# Reshaping a nanobody against a YwqK family antitoxin

Our target was the YwqK family antitoxin from Corallococcus aberystwythensis: MASKSEDVASMDELEPDELLQMCCEGVPFTGVAVEFHLNGARRSEIEYVQGVQSGGSRDYSLEGVLVYEARYLNGGLHGLVREWFPNGCVKSEAQYEFGIEVNYREWNTSGELVESRAISPESQLFPILKDRRRAHEQA

Our starting binder was this nanobody of 116 residues: QVQLQESGGGLVQPGGSLRLSCAASGDTELIAIRGWYRQSPGKQRELVATIGPADRTFHVYSVKGRFTISRENAKNAWYLQMNSLKPEDTGVYYCHALTYLGGHSWGQGTQVTVSS

The predicted pose of the binder on its target:
């Protein structure tokens, strides 16, 4: 039986069920799942609650450099998402809410901003975002 | 609605490569998760790979390291690069889209045959 907190498991010990919830020995996993590169270095850290991504998610290069970091709420991206080039410079930053990109910025390897965008009130996703914000406030 | 069309299937020898493409039209902004499924003869359709928000990917164990899902934002398209193909990869491959509203869309399927 997985503990509510502080459990660490290899991703090799987890299997998705028919609803794609990650399970350890048939039980939805709560804790931190880790993966390793072939050279033994840590590849990823992913937090789960009851088989669903919730909390932090991080990926590392073969050299141990953080290349991806994100926050999840109930299986959807929620919070800051960052990517880095292998040289440690920021590649992109995005704000997500309820799985929906709210804004995004991207830089090239020289540190120059090459893309910037934000969700438009005219987007088909904007009403969905507003509905999810409202539902969350009432939960 | 979202309409999907696959291309790129064919006949290939074991160890070969193919690249599948999925073109989407319609309400493509609403697509949250893009995927590939396959159906082998006599079996149920099964997940192969997905790409979701922030371009996060998942590959089932049987194809991990051999297949790579990717997407191209400007073209409303996503791809499945299939390397080191095996006879057991033979089947009909379907692209799939799941929208933020819970709607599912499927392509018509493209045949992949791995045989000497």
């Amino acid at each position: 039986m997985a503990s509510k907190s502080e459990d660490v498991a290899s991703m090799d010990e987890l299997e998705p069920d028919e609803l794609l919830q990650m399970c350890c020995e048939g039980v939805p996993f709560t804790g931190v799942a880790v993966e390793f590169h072939l050279n033994g270095a840590r590849r990823s850290e992913i937090e789960y609650v009851q088989g669903v991504q919730s909390g932090g998610s991080r990926d590392y290069s073969l050299e141990g450099v953080l290349v991806y970091e994100a926050r999840y709420l109930n299986g959807g991206l929620h919070g800051l998402v960052r990517e880095w080039f292998p040289n440690g410079c920021v590649k992109s930053e995005a704000q997500y809410e309820f799985g929906i990109e709210v804004n995004y910025r991207e830089w090239n390897t020289s540190g120059e901003l090459v893309e910037s965008r934000a969700i438009s009130p005219e987007s088909q996703l904007f009403p969905i975002l507003k509905d999810r914000r409202r539902a969350h406030e009432q939960a | 609605q979202v309409q999907l069309q696959e291309s790129g299937g064919g006949l290939v020898q074991p160890g070969g490569s193919l690249r599948l493409s999925c073109a989407a039209s319609g309400d493509t902004e609403l697509i949250a998760i893009r995927g590939w499924y396959r159906q082998s003869p006599g079996k149920q359709r099964e997940l192969v790979a997905t790409i979701g928000p922030a371009d996060r990917t998942f590959h089932v164990y049987s194809v991990k390291g051999r297949f790579t899902i990717s997407r191209e934002n400007a073209k409303n398209a996503w791809y499945l690069q299939m390397n080191s193909l095996k006879p057991e990869d033979t089947g009909v491959y379907y692209c799939h889209a799941l929208t933020y509203l819970g709607g599912h869309s499927w392509g018509q399927g493209t045949q992949v045959t791995v045989s000497s």

The site spanned target strands bearing E35, D59, Y68, Y96 and I100, loops bearing G99, S123 and Q124, and the helical residues L125, I128 and R132. Numbering runs sequentially along each chain, with no antibody scheme.

None of these binders was made or tested; every structure and binding effect was computed. Each trial mutated the best design so far, which I'll call the template.

## 1. E29L and P53G

We began with binder E29, in CDR1, which hydrogen-bonded to target S123 and the backbone of Q124. Binder P53, in CDR2, only grazed target L77, Y96 and G99.

What E29L and P53G produced was far weaker predicted binding, with no reliable placement on the target. Leucine's side chain cannot hydrogen-bond and glycine can loosen a loop, so either could have contributed.

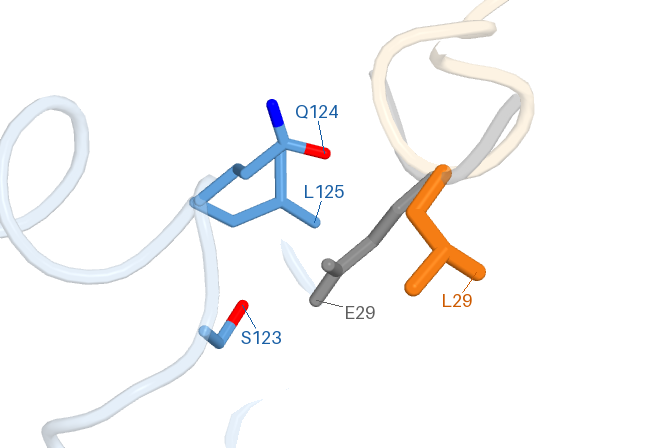
E29L overlaid on the template's pose, with the old side chain gray, the new one orange, and target S123, Q124 and L125 blue. These views use one predicted model apiece and draw its polar contacts as dashes; the text follows the consensus of the predictions, so the two can differ.

## 2. E29Y, P53M and L101V

The same two positions changed again, joined by binder L101, in CDR3, which rested against target I128.

Introduced into this binder, the mutations were a major setback for predicted binding, and the pose was uncertain. Tyrosine may have fitted poorly against the polar loop that glutamate had bonded to, but its effect was not isolated.

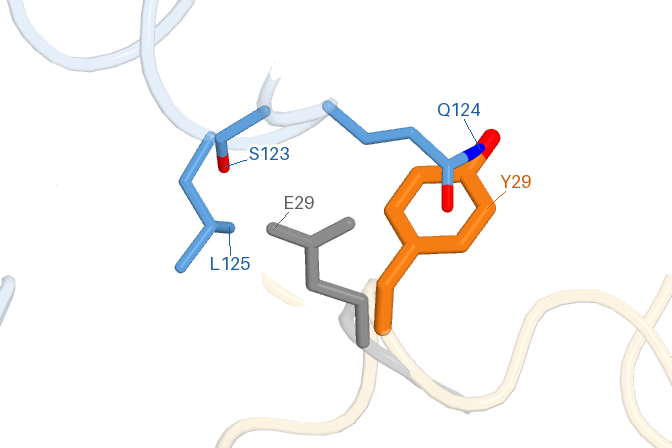
E29Y overlaid on the template's pose, near target S123, Q124 and L125.

## 3. R56G, Y100L and L101S

Binder R56 formed a salt bridge with target D59 and leaned on Y68. Binder Y100 lay against target G99, I100 and L125, hydrogen-bonding to the G99 backbone and, through its own backbone, to R132. Its neighbour L101 touched target I128.

What this variant did to modelled binding was reduce it sharply. No dependable pose emerged. Removing a charge pair while shrinking nonpolar contacts plausibly cost too much at once.

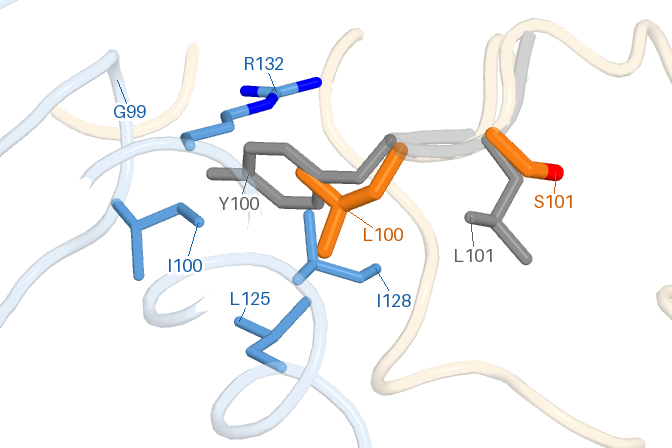
Y100L and L101S overlaid on the template's pose, near target G99, I100, L125, I128 and R132.

## 4. P53Q, F58Y and Y100L

Here binder P53 had only its glancing contacts, F58 had no steady partner, and Y100 sat against target G99, I100 and L125.

The binder with these mutations was predicted to outbind the template, and replaced it. Its Q53 nestled against target L77 and G99 and hydrogen-bonded to their backbones, which proline's side chain cannot do. Its Y58 lay against target M11, P16 and M22, a nonpolar patch suited to an aromatic ring, though why phenylalanine had not settled there was unclear. Its L100 kept target I100 and the backbone bond to R132, but gave up the bond to G99.

The new CDR2 contacts probably outweighed that loss. Notice that Y100L had now accompanied both a loss and a gain, so its own worth remained unknown.

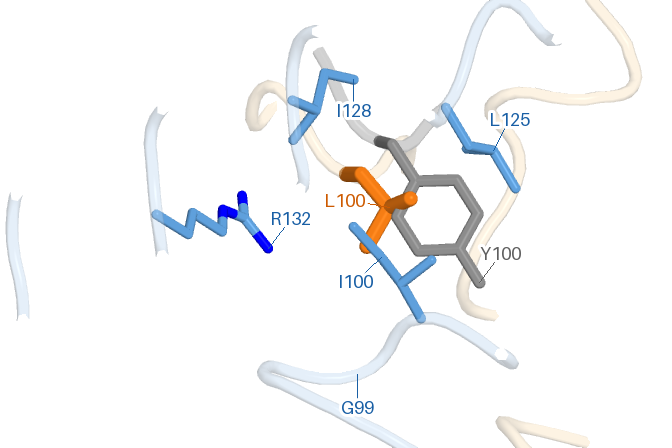
Y100L beside target G99, I100, L125, I128 and R132.

## 5. Q53Y and L101F

In the new template, Q53 bonded to the target backbone at L77 and G99, while binder L101 still met target I128.

The doubly aromatic variant showed greatly reduced binding in the prediction, and could not be placed with confidence. The rings may have been too bulky, and tyrosine was unlikely to reproduce the bonding geometry of glutamine's amide.

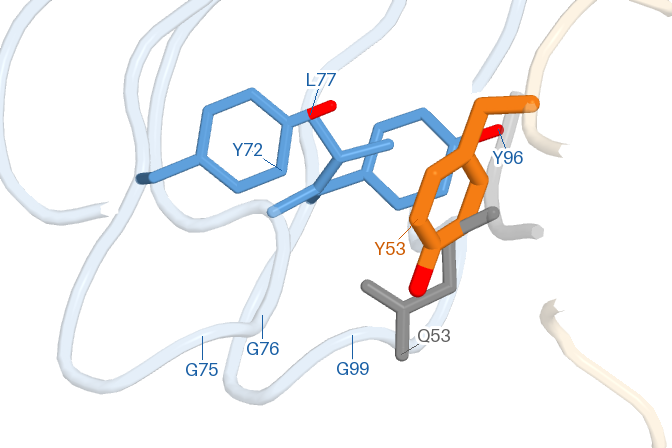
Q53Y beside target Y72, L77, Y96 and G99.

## 6. E29P, R56V and Y58R

Binder E29 bonded to target S123 and Q124 and touched L125. Binder R56 paired with target D59, and binder Y58 covered target M11, P16 and M22.

Seemingly, this variant's computed affinity was far lower than the template's. Without a trustworthy pose, I can only infer why: it removed two polar side chains and offered a charge to a nonpolar patch.

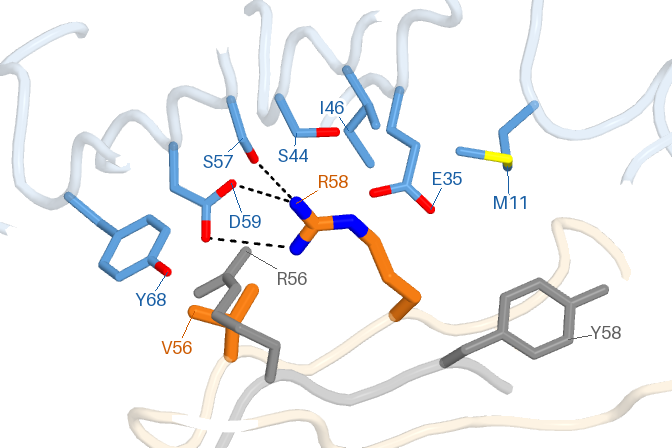
Y58R and R56V with target M11, E35, D59 and Y68.

## 7. A54P, Y58M and L101V

Binder A54 brushed target L77 and Y96, binder Y58 occupied its nonpolar patch, and binder L101 contacted target I128.

What these mutations produced was weaker predicted binding. The new V101 still reached target I128, but P54 only skimmed target Y68, and M58 scarcely reached target P16. Elsewhere, binder L47 gained target L20 and binder L100 gained target G99, while binder L30, Q53 and Y61 lost packing against target Q124, G99 and D12, respectively. Losing the broad ring at 58 was a likely cost, suggesting that hydrophobicity alone was not enough there.

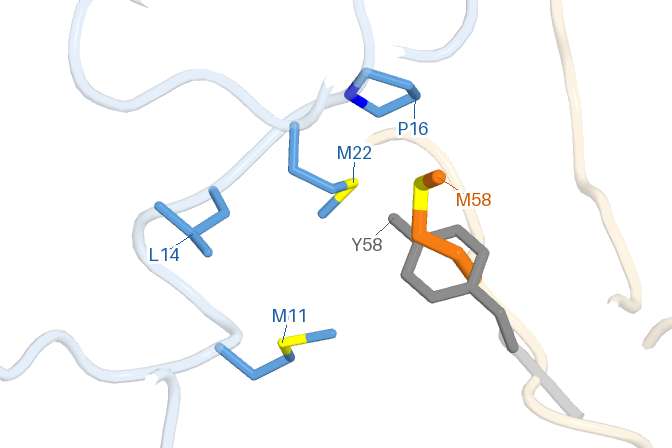
Y58M beside target M11, L14, P16 and M22.

## 8. D27E, R56Y and L100I

Binder D27 hydrogen-bonded to target Q124, binder R56 engaged target D59 and Y68, and binder L100 met target I100 and R132.

Introduced together, these mutations were a severe setback for expected binding, leaving the pose unresolved. Two looked conservative, so I would suspect the lost salt bridge first, although a longer acid or a differently branched side chain can also misfit.

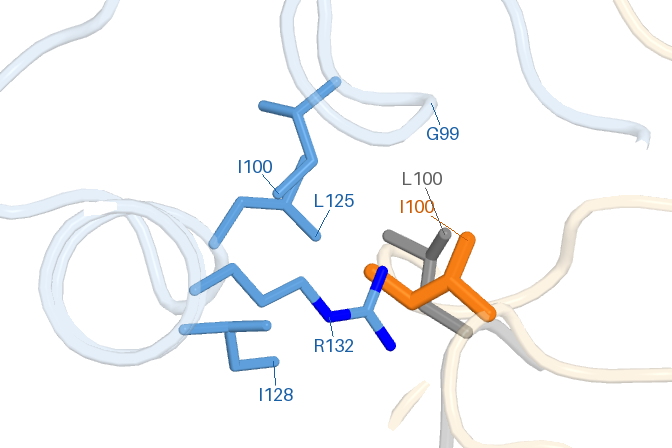
L100I beside target G99, I100, L125, I128 and R132.

## 9. L30R, R56H and L101I

Binder L30 rested on target Q124, binder R56 bridged to target D59, and binder L101 lay against target I128.

What this variant did to predicted binding was cut it steeply, and its contacts could not be reliably assigned. Histidine, shorter than arginine and mostly neutral, was probably a poor partner for the aspartate, though the other mutations may also have hurt.

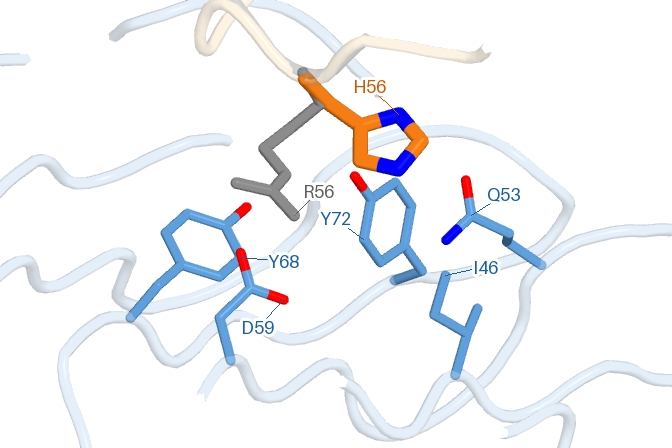
R56H overlaid on the template's pose, near target D59, Y68 and Y72.

## 10. R56Y and L100E

Again binder R56 gave up its place by target D59 and Y68, this time along with binder L100, which touched target I100.

The binder with this pair was predicted to underperform the template badly, and found no convincing pose. Tyrosine could not supply the positive charge, and glutamate likely suited the target's nonpolar isoleucine poorly.

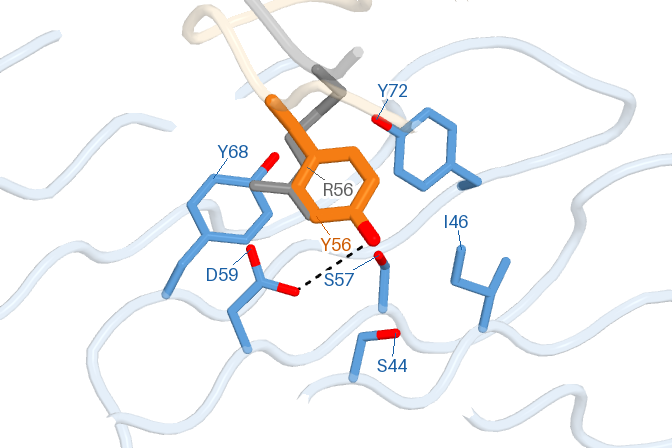
R56Y beside target S57, D59, Y68 and Y72.

## 11. A54M and T57K

Binder A54 made only faint contact with target L77 and Y96, and binder T57 had no lasting contact.

This variant showed improved predicted binding and became the template. Its M54 reached target V81, E83 and Y96, while its K57 found no steady partner and its Q53 lost packing against target G99. A long, flexible methionine plausibly filled space over the strands that alanine had left open, although I cannot exclude a contribution from the lysine.

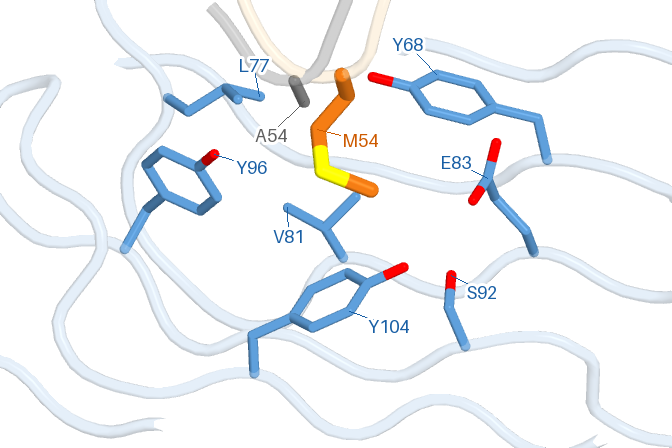
A54M beside target V81, E83, Y96 and Y104.

## 12. L30Y, M54I and R56P

Binder L30 touched target Q124, binder M54 lay across target V81, E83 and Y96, and binder R56 held target D59.

The variant's modelled affinity was, seemingly, far below the template's, with no credible pose to inspect. Isoleucine lacks methionine's reach, and proline removed the charge while constraining the backbone, so CDR2 may have lost both its fit and its shape.

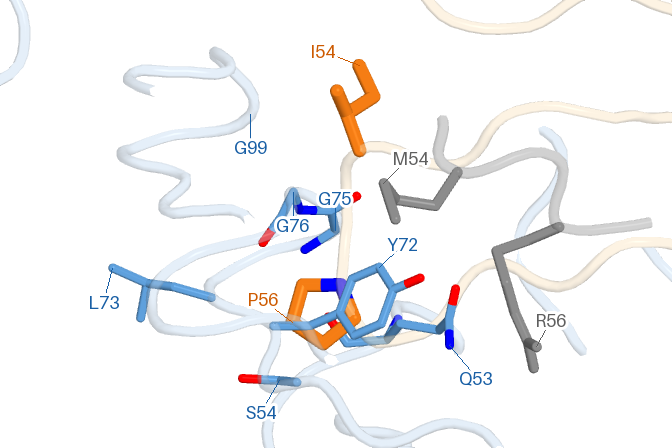
M54I and R56P overlaid on the template's pose, near target Y72, L73, G75, G76 and G99.

## 13. D27H, E29D and Y58S

Binder D27 bonded to target Q124, and binder E29 bonded to target S123 and touched L125. Binder Y58 covered target M11, P16 and M22.

What these mutations produced was much weaker computed binding, and the pose shifted. The new H27 and S58 had no stable contacts, and D29 merely grazed target Q124 and L125. Binder Q53 picked up target L77, but binder K64 lost a salt bridge to target D12. Aspartate kept the charge at 29 but perhaps lacked the reach, and serine was probably too small and polar to replace the ring.

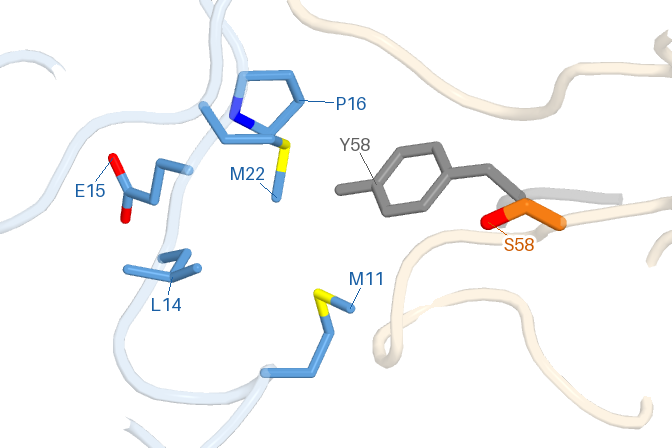
Y58S with target M11, L14, P16 and M22.

## 14. R56L, Y58V and L101F

Binder R56 met target D59 and Y68, binder Y58 sat on the patch around target P16, and binder L101 adjoined target I128.

Introduced into the template, these hydrophobic replacements were a large setback for predicted binding, and the binder's placement was unclear. Presumably nonpolar surface could not stand in for a matched charge or a fitting shape.

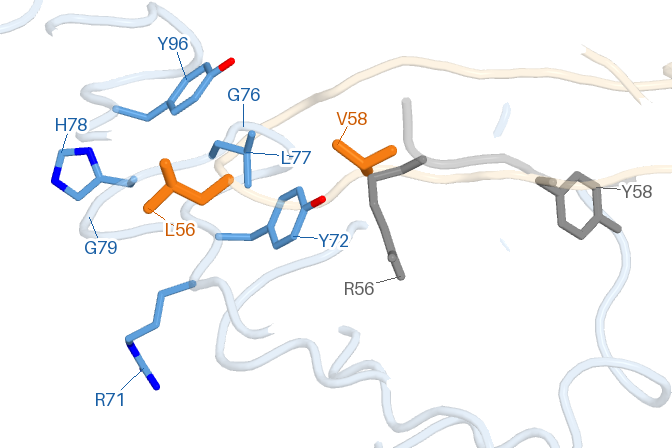
Y58V and R56L overlaid on the template's pose, near target Y72, L77, H78 and Y96.

## 15. I33V, G102E and G103R

Binder I33, in CDR1, and G102 and G103, in CDR3, had no persistent contact with the target.

The binder with these mutations was predicted to outbind the template, and took its place. None of the new residues made steady contact either, so the contacts did not explain the gain. Replacing two glycines might have stiffened CDR3, but that is conjecture.

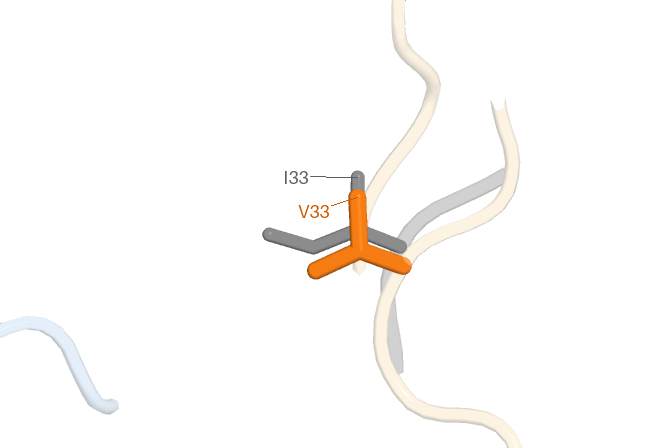
I33V, with no target residue close enough to be drawn.

## What this target wanted from a binder

The best design came from trial 15, carrying I33V, P53Q, A54M, T57K, F58Y, Y100L, G102E and G103R: QVQLQESGGGLVQPGGSLRLSCAASGDTELIAVRGWYRQSPGKQRELVATIGQMDRKYHVYSVKGRFTISRENAKNAWYLQMNSLKPEDTGVYYCHALTLLERHSWGQGTQVTVSS

Its predicted binding was far better than the starting binder's, with moderate confidence in the modelled interface.

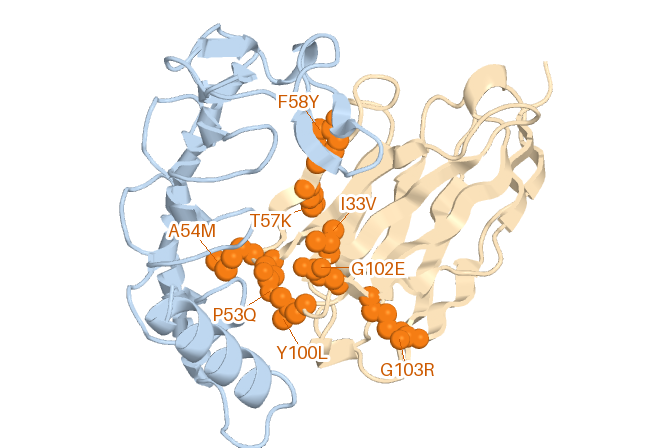
The final complex, with the target pale blue, the binder pale orange, and side chains that differ from the start as orange spheres.

So what should you take away? Mutations always came in groups, so each preference is an inference. In CDR2, the predictions favored a hydrogen-bonding glutamine at 53 for the target's G99 backbone, lying against Y96, and a long, flexible methionine at 54 for target V81, E83, Y96 and Y104. They favored a positive arginine at 56 for target D59 and Y68, and an aromatic tyrosine at 58 for target M11, P16 and M22.

In CDR1, they favored keeping the acidic D27 and E29 and the nonpolar L30 against target S123 to L125. In CDR3, they favored leucine at 100 for target G99 and I100, with a backbone bond to R132, and leucine at 101 for target I128. The framework took part too, with L47 on target P16, Y61 on target D12, and K64 pairing with target D12 and E35.

The predictions argued against removing the binder's R56, losing the ring at 58, or altering D27, E29, L30 or L101, since every variant that did so fared worse, even with conservative swaps. What they favored was keeping those contacts while changing positions that had made little or none.